A phenylalanine on one of the target's helices lies at the heart of this site, ringed by side chains from the binder's CDR2 loop. The target is an anti-sigma factor from Rhodovibrio salinarum, possibly a single domain of it, and the binder is a nanobody.

Target sequence: MPAVSEEELNAFVDGELDPARLEEVTALIEQDTALQKRIAELKQINDRLKTFGREHDNDELPPRIRSLVDSWL

Starting nanobody: QVKLEESGGGLVQAGGSLRLSCAASERLSSSDNVAWFRQAPGAEREFVAVILLAFDIPYYADSVKGRFTISRDNAKVTVYLQMNNLKREDTAVYFCAVKPSARYSSSAEAYNYWGQGTQVTVSS

Folding the sequences together gives this model.
């Protein structure tokens, strides 16, 4: 049984992990380079998804403006 | 030995907003946790919020979630607490605290460095 599940890591990155579990998880992360790397990957994915969501709230953008928005990425 | 100085407290009407600042005397480490605690008269210090600098992830006490936002500047010298929709029960002295470890704790005893506190008073 893994010490920290993928669901827990995602919840941790989202700021949604239960406080009682949070202390244990952050202690495990401190001691485990693989968990540290995995957290960094999940954080980067979440940050990109949040940025993507804001930039594409206007899925109905006119074609002329769409190329300009793409150049910002 | 980091020194911490809080500012931004004051008197505000219920429903109002304040922004607290915690200035550190030197750049905080990416392995530090920076938290806000508060203490009402006759009460123990109560955890409010923490930012886990190693991950740039905030966590909040249930009583302030959705109303307060902890953040920091890019230089890692100042940590902020934006307090919105303030209520009378938010009246307290607010303390900034630093734990030089990435391990989360909501216990005041786990924190090594403390500021002097800044008073927040919410009137009806």
């Amino acid at each position: 049984m893994p010490a920290v599940s993928e669901e827990e890591l995602n919840a941790f990155v989202d700021g949604e992990l239960d406080p009682a579990r949070l202390e244990e998880v952050t202690a495990l992360i401190e001691q485990d380079t693989a968990l540290q790397k995995r957290i960094a990957e999940l954080k980067q994915i979440n940050d990109r998804l949040k940025t993507f969501g804001r930039e594409h709230d206007n899925d109905e953008l006119p074609p002329r403006i769409r190329s300009l928005v793409d150049s910002w990425l | 030995q980091v020194k911490l100085e809080e500012s931004g407290g004051g008197l505000v009407q219920a429903g109002g907003s304040l922004r607290l600042s915690c200035a550190a005397s030197e750049r905080l480490s990416s392995s530090d946790n920076v938290a806000w605690f508060r203490q009402a008269p006759g009460a123990e210090r109560e955890f409010v919020a923490v930012i886990l600098l190693a991950f740039d992830i905030p966590y909040y006490a249930d009583s302030v979630k959705g109303r307060f936002t902890i953040s920091r500047d890019n230089a890692k010298v100042t940590v902020y607490l934006q307090m919105n929709n303030l209520k009378r029960e938010d009246t307290a002295v607010y303390f900034c605290a630093v734990k030089p470890s990435a391990r989360y704790s909501s216990s005041a005893e786990a924190y090594n460095y403390w500021g002097q506190g800044t008073q927040v008073t919410v009137s009806s």

None of these binders has been made or assayed, and every structure and outcome is computed. Numbering runs sequentially along each chain rather than following an antibody scheme.

That phenylalanine, target F12, meets binder L52, F55, I57 and Y59. Beside them, CDR3 residues 101 to 104 lie along the target helix carrying L22, E23, T26, A27 and E30. Each design is made from and compared with the reference, the best design so far, which is initially the starting nanobody.

## Design 1: I57F + Y104E

Binder I57 touches target F12, V13 and K43, while Y104 rests on target L22, E23 and T26. Mutating both is computed to be strongly unfavorable, and no reliable pose emerges. Glutamate may be repelled by target E23, and phenylalanine may crowd the isoleucine's space, but the effects cannot be separated.

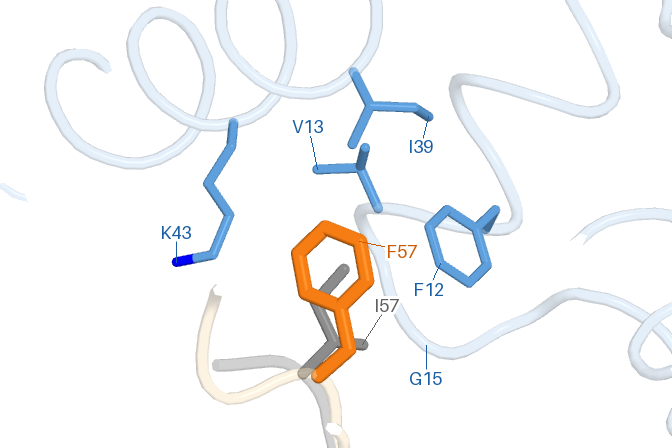
I57F overlaid on the reference pose, with the old side chain gray, the new one orange, and target F12, V13, I39 and K43 blue. The close-ups each come from a single predicted structure, whose polar contacts are dashed; a bond that most other predictions lack is treated as absent in the text.

## Design 2: F55Y + Y59R

Binder F55 sits against target F12, I29 and I39. Y59 covers target F12, G15, L17 and L22 and hydrogen-bonds to the backbone of A11, F12 and L17. This design scores far below the reference, and its placement is uncertain. Arginine probably cannot reproduce the tyrosine's fit, and the new hydroxyl at 55 may be poorly accommodated among nonpolar neighbors.

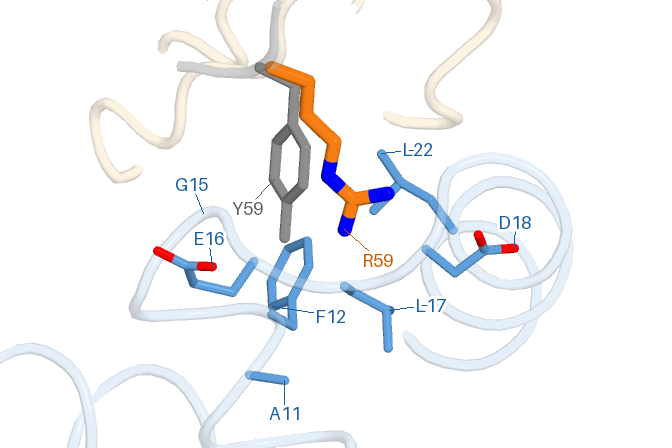
Y59R overlaid on the reference pose, near target A11, F12, G15, L17 and L22.

## Design 3: L52F + A54R

Binder L52 touches only target F12, and A54 has no lasting contact. With both enlarged, the modelled interface improves, and this design becomes the reference. F52 keeps target F12 and reaches T26, while R54 lies against target Q36. Broader coverage is a plausible reason, though neither mutation can be credited alone.

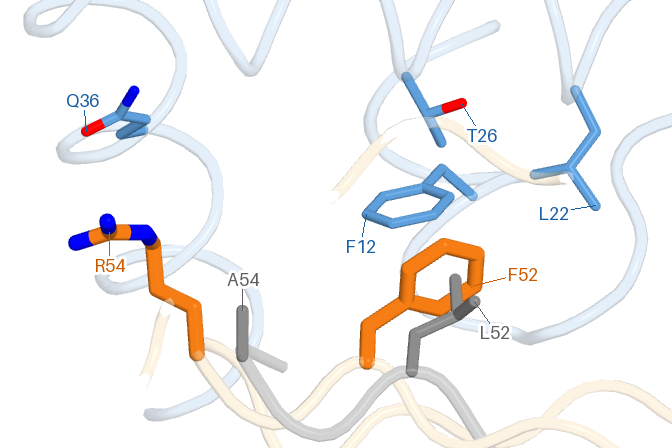
L52F + A54R with target F12, L22, T26 and Q36.

## Design 4: R54K

Lysine replaces the binder arginine that leans on target Q36. The design scores level with the reference, so R54 stays. K54 also touches Q36, suggesting that either long, positively charged side chain serves here.

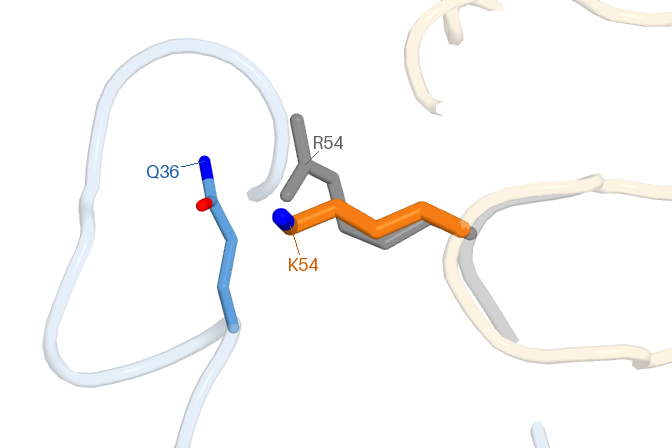
R54K beside target Q36.

## Design 5: R103A

Binder R103 forms a salt bridge with target E23 and lies across E23 and A27. Trimming it to alanine is computed to be neutral, and the reference stands. A103 retains only the A27 contact. The salt bridge appears to add little, perhaps because water competes well for exposed charges.

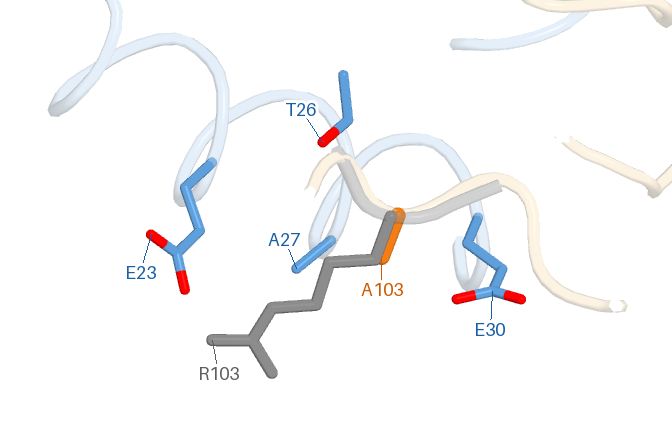
R103A with target E23, T26, A27 and E30.

## Design 6: A102W

Binder A102 touches target E30 and hydrogen-bonds to it through its own backbone. With tryptophan there, the modelled interface deteriorates. W102 preserves that bond and adds target I29 and Q36, but binder R54 loses Q36 and F55 loses target F12. The large, rigid ring seems to gain its contacts by disturbing CDR2.

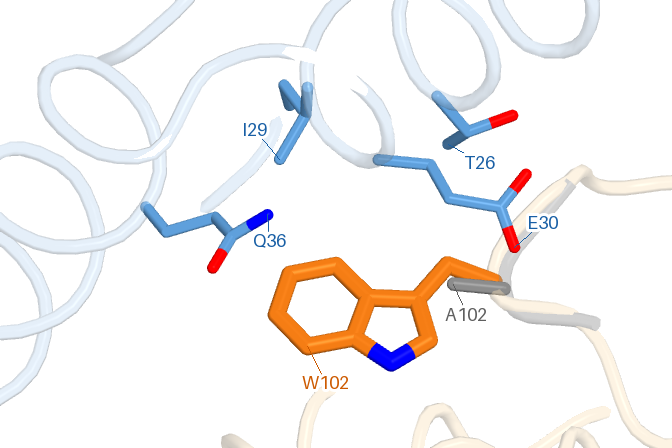
A102W with target T26, I29, E30 and Q36.

## Design 7: D56Y

In the reference, the backbone of binder D56 hydrogen-bonds to target K43. The tyrosine variant scores far below it. The backbone bond survives, so the contacts do not explain the drop.

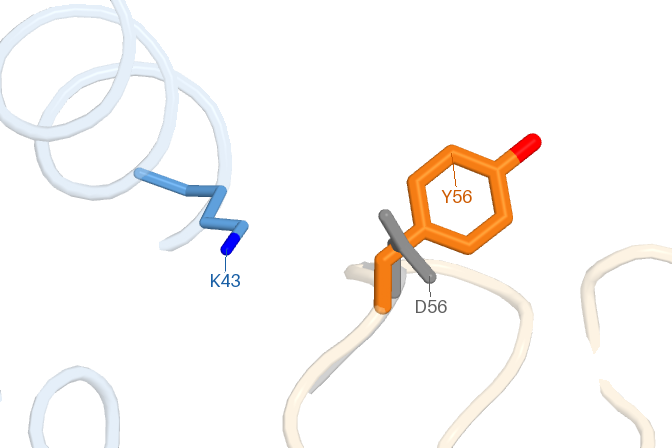
D56Y beside target K43.

## Design 8: R54D + Y59F

This pair reverses the binder's charge beside target Q36 and removes the hydroxyl from Y59, which bonds to the target backbone at A11, F12, E16 and L17. The modelled interface deteriorates sharply. D54 finds no stable partner. F59 still touches target G15, L17 and L22 but loses the hydrogen bonds and its contact with F12. The missing hydroxyl is a likely cause, although the charge reversal may contribute.

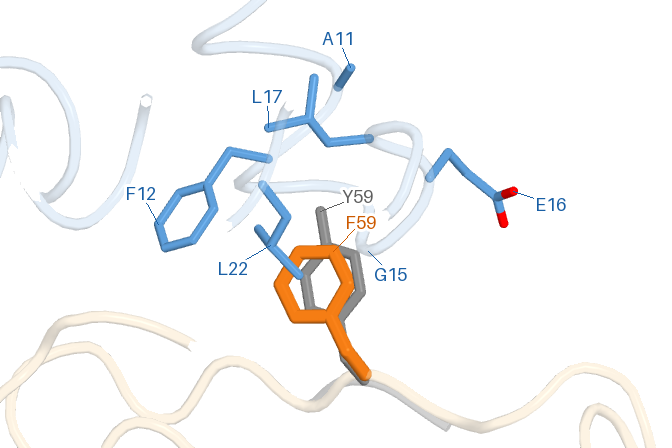
Y59F with target A11, F12, G15, E16, L17 and L22.

## Design 9: F55Y + Y59N

Binder F55, now against target F12, I29, Q36 and I39, gains a hydroxyl, while the backbone-binding Y59 becomes asparagine. The combination is computed to be highly unfavorable and yields no dependable complex. Asparagine can form hydrogen bonds but probably lacks the tyrosine's reach. F55Y again accompanies a mutation at 59, so its own effect is unknown.

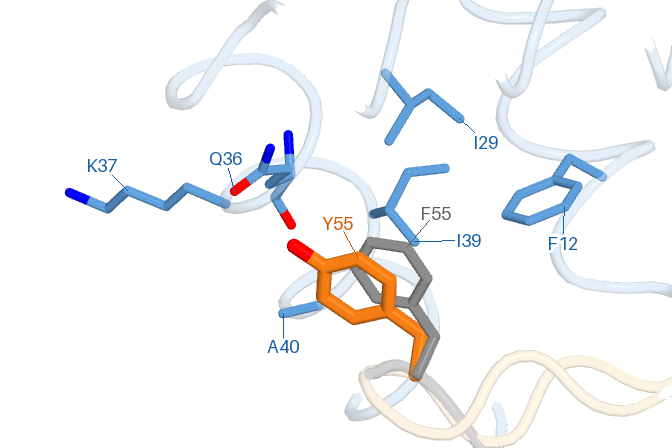
F55Y overlaid on the reference pose, near target F12, I29, Q36 and I39.

## Design 10: F55R

Here the only mutation puts arginine in place of the binder ring that meets target F12, I29, Q36 and I39. It scores far below the reference, and the nanobody cannot be placed with confidence. This mostly hydrophobic patch likely offers little to compensate for stripping water from a charged group.

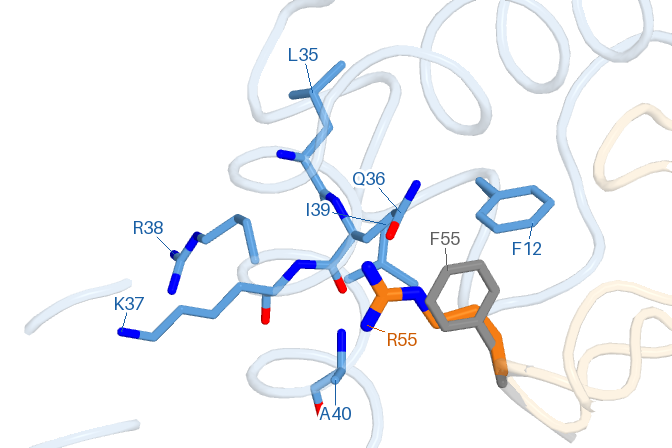
F55R overlaid on the reference pose, near target F12, Q36, I39 and A40.

## Design 11: R54T + F55N

Small polar residues replace binder R54, beside target Q36, and F55, on the patch around target I29 and I39. The result is computed to be strongly unfavorable, with no well-defined pose. Losing the nonpolar ring could account for this, as in design 10, but R54T may share the cost.

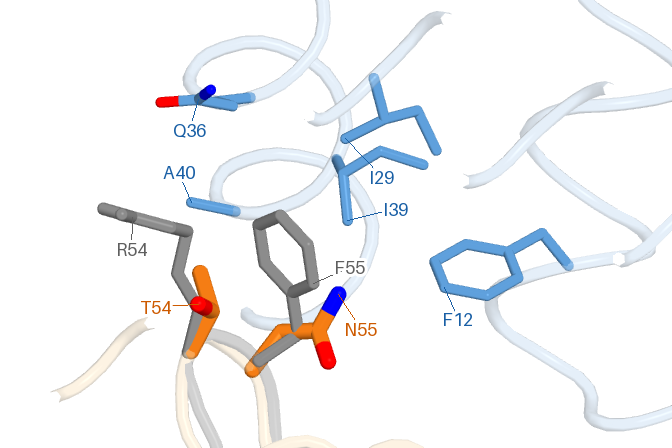
R54T + F55N overlaid on the reference pose, near target F12, I29, Q36 and I39.

## Design 12: F52T + I57D

Binder F52 and I57 both contact target F12, with the former also reaching T26 and the latter V13 and K43. Their joint replacement scores far below the reference, leaving the binding geometry unresolved. Both mutations remove hydrophobic cover from F12, and any attraction between the aspartate and target K43 is apparently insufficient.

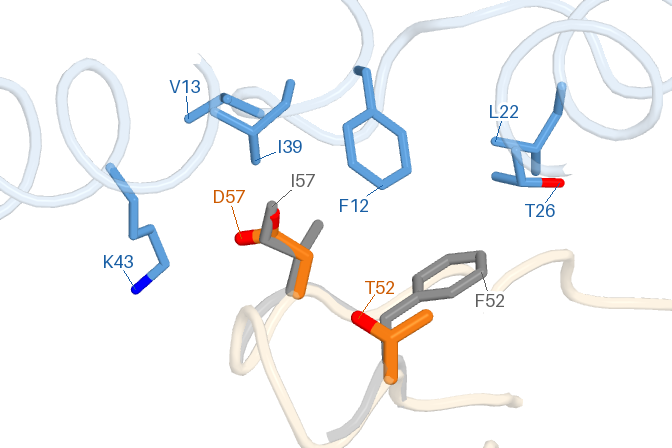
F52T + I57D overlaid on the reference pose, near target F12, V13, T26 and K43.

## Design 13: S101T + Y104R

Binder S101 hydrogen-bonds to target E30, and Y104 lies over target L22, E23 and T26. On mutating both, the modelled interface deteriorates severely, and no trustworthy pose remains. Arginine could in principle pair with E23 but may replace the ring's packing poorly. The effect of threonine's extra methyl group is not isolated.

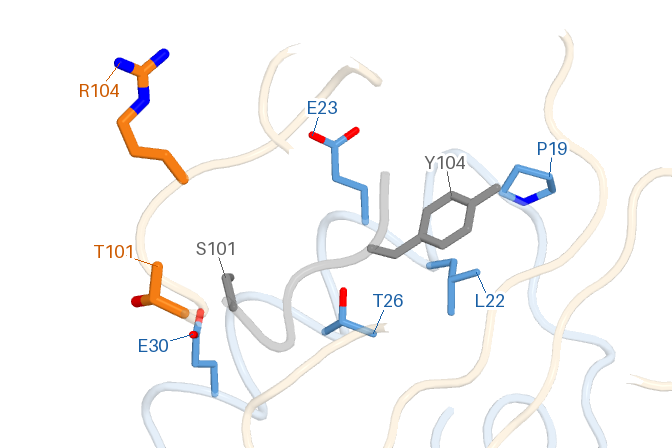
S101T + Y104R overlaid on the reference pose, near target P19, L22, E23, T26 and E30.

## Design 14: F55I

Isoleucine keeps binder position 55 hydrophobic where it faces target F12, I29, Q36 and I39. The design scores below the reference. I55 holds only F12 and I39. In addition, binder R54 loses target Q36, D56 loses its bond to target K43, and I57 loses target F12. The penalty is milder than with arginine, suggesting that hydrophobicity helps but the ring's size and shape matter too.

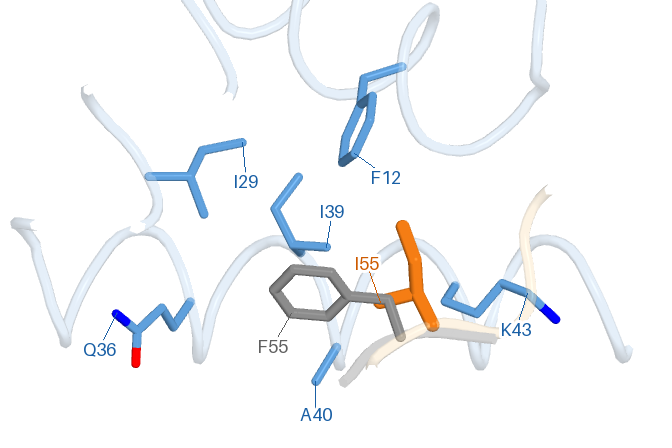
F55I with target F12, I29, Q36, I39 and K43.

## Design 15: A102M

Methionine extends binder A102, which sits on target E30. The mutation is computed to be favorable and joins L52F + A54R in the new reference. M102 keeps the packing and backbone bond with E30 and reaches target Q36, which binder R54 no longer touches. Unlike tryptophan, a slender, flexible side chain can apparently fill this space without pulling binder F55 off target F12.

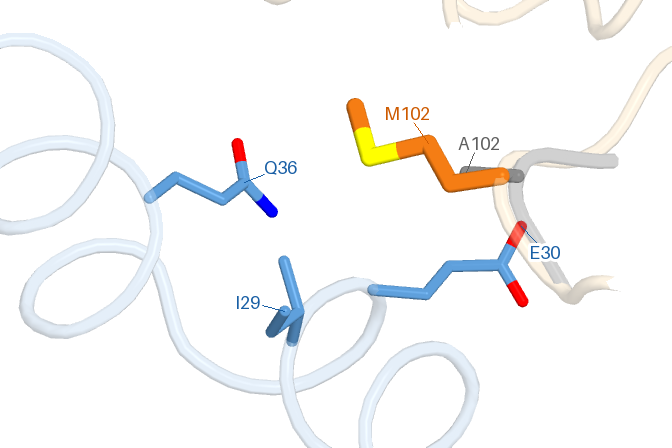
A102M with target I29, E30 and Q36.

## Design 16: R103A + S107R

Binder R103 pairs with target E23 and touches A27, whereas S107 has no persistent contact. After both mutations the modelled interface is about as good as before, and neither is carried forward. A103 only grazes target T26, A27 and E30, and R107 finds no steady partner. As in design 5, the salt bridge looks dispensable.

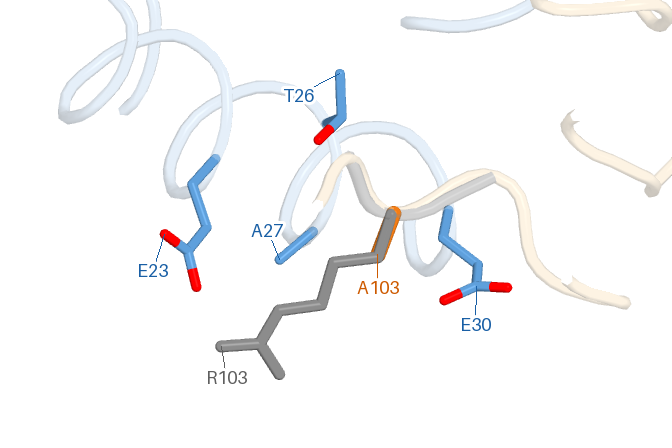
R103A with target E23, T26, A27 and E30.

## Design 17: F55R + R103K

Arginine replaces binder F55 against target F12, I29, Q36 and I39, and lysine replaces the arginine paired with target E23. This design scores far below the reference and has no reliable pose. F55R probably dominates, since it has a similar effect alone and position 103 tolerates even alanine.

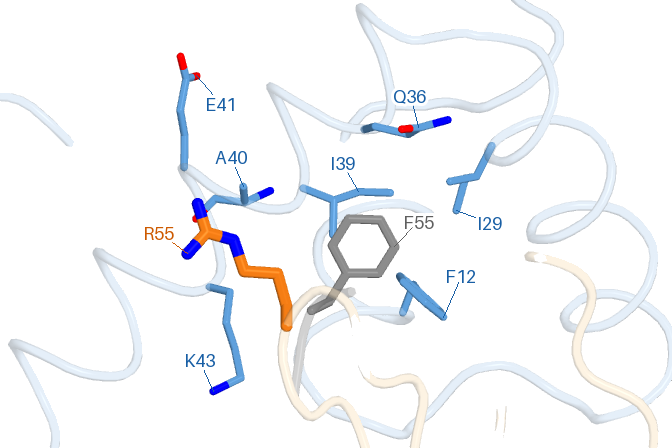
F55R overlaid on the reference pose, near target F12, I29, Q36 and I39.

## Design 18: R103L + Y104A

These mutations remove the binder's charge beside target E23 and the ring spanning target P19, L22, E23 and T26. Together they are computed to be very unfavorable. L103 touches target A27. A104 keeps L22, T26 and its backbone bond to T26 but loses P19 and E23, and binder K65 loses its salt bridge with target E16. Given the tolerance at 103, the missing ring is the likelier cause.

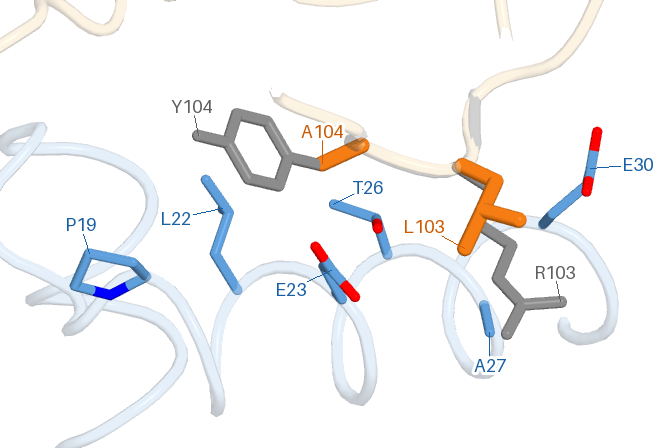
R103L + Y104A with target P19, L22, E23, T26 and A27.

## Design 19: F52N

Binder F52 now spans target F12, L22 and T26. With asparagine in its place, the modelled interface deteriorates greatly. N52 makes no lasting contact, and hydrogen bonds vanish between binder D56 and target K43, binder Y59 and target L17, and binder M102 and target E30. Such scattered losses suggest that this central ring helps seat both loops.

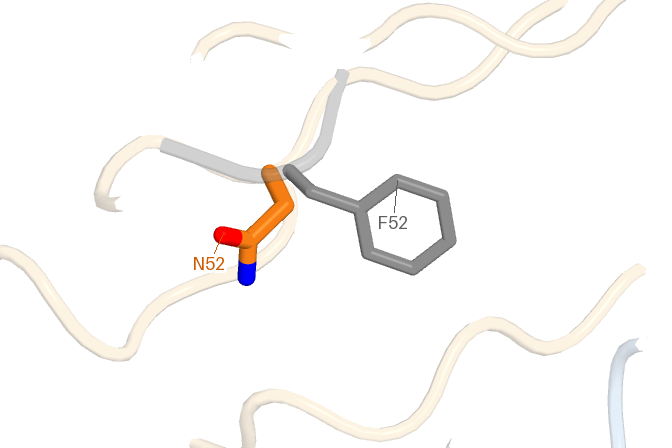
F52N, with the reference binder overlaid on the new pose.

## What this target wants

The best design is design 15, carrying L52F + A54R + A102M. It scores far above the starting nanobody, and its interface is predicted with confidence.

Final nanobody: QVKLEESGGGLVQAGGSLRLSCAASERLSSSDNVAWFRQAPGAEREFVAVIFLRFDIPYYADSVKGRFTISRDNAKVTVYLQMNNLKREDTAVYFCAVKPSMRYSSSAEAYNYWGQGTQVTVSS

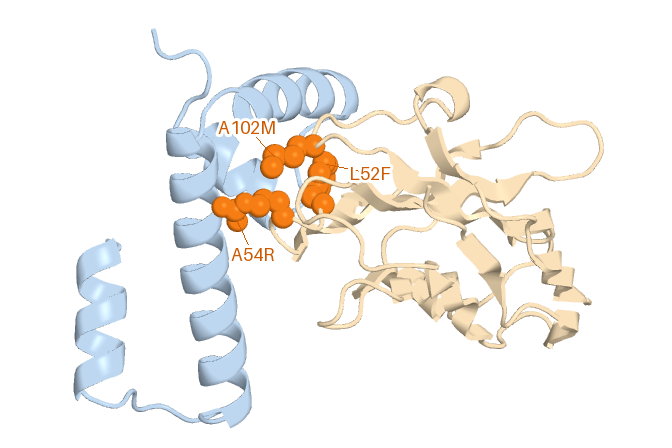
The final complex, with the target pale blue, the binder pale orange, and the side chains from L52F + A54R + A102M as orange spheres.

The predictions favor hydrophobic cover around target F12. Phenylalanine at binder 52 extends it toward target L22 and T26, and phenylalanine at 55 extends it toward target I29 and I39. Single mutations support both choices. Binder I57 completes the cover, Y59 bonds to the target backbone at L17, and Y104 lays a ring along the target helix from P19 to T26. These look worth keeping, as does binder S101 with its bond to target E30, although their evidence comes only from paired mutations.

At the edge, the predictions favor flexible methionine at binder 102 over alanine or bulky tryptophan. There is more freedom at 54, where lysine matches arginine, and at 103, where the salt bridge can go. They disfavor charged or small polar residues at 52 and 55, a smaller hydrophobe at 55, and tyrosine at 56. Overall, predicted binding seems to rest on well-fitted nonpolar side chains and hydrogen bonds involving the backbone.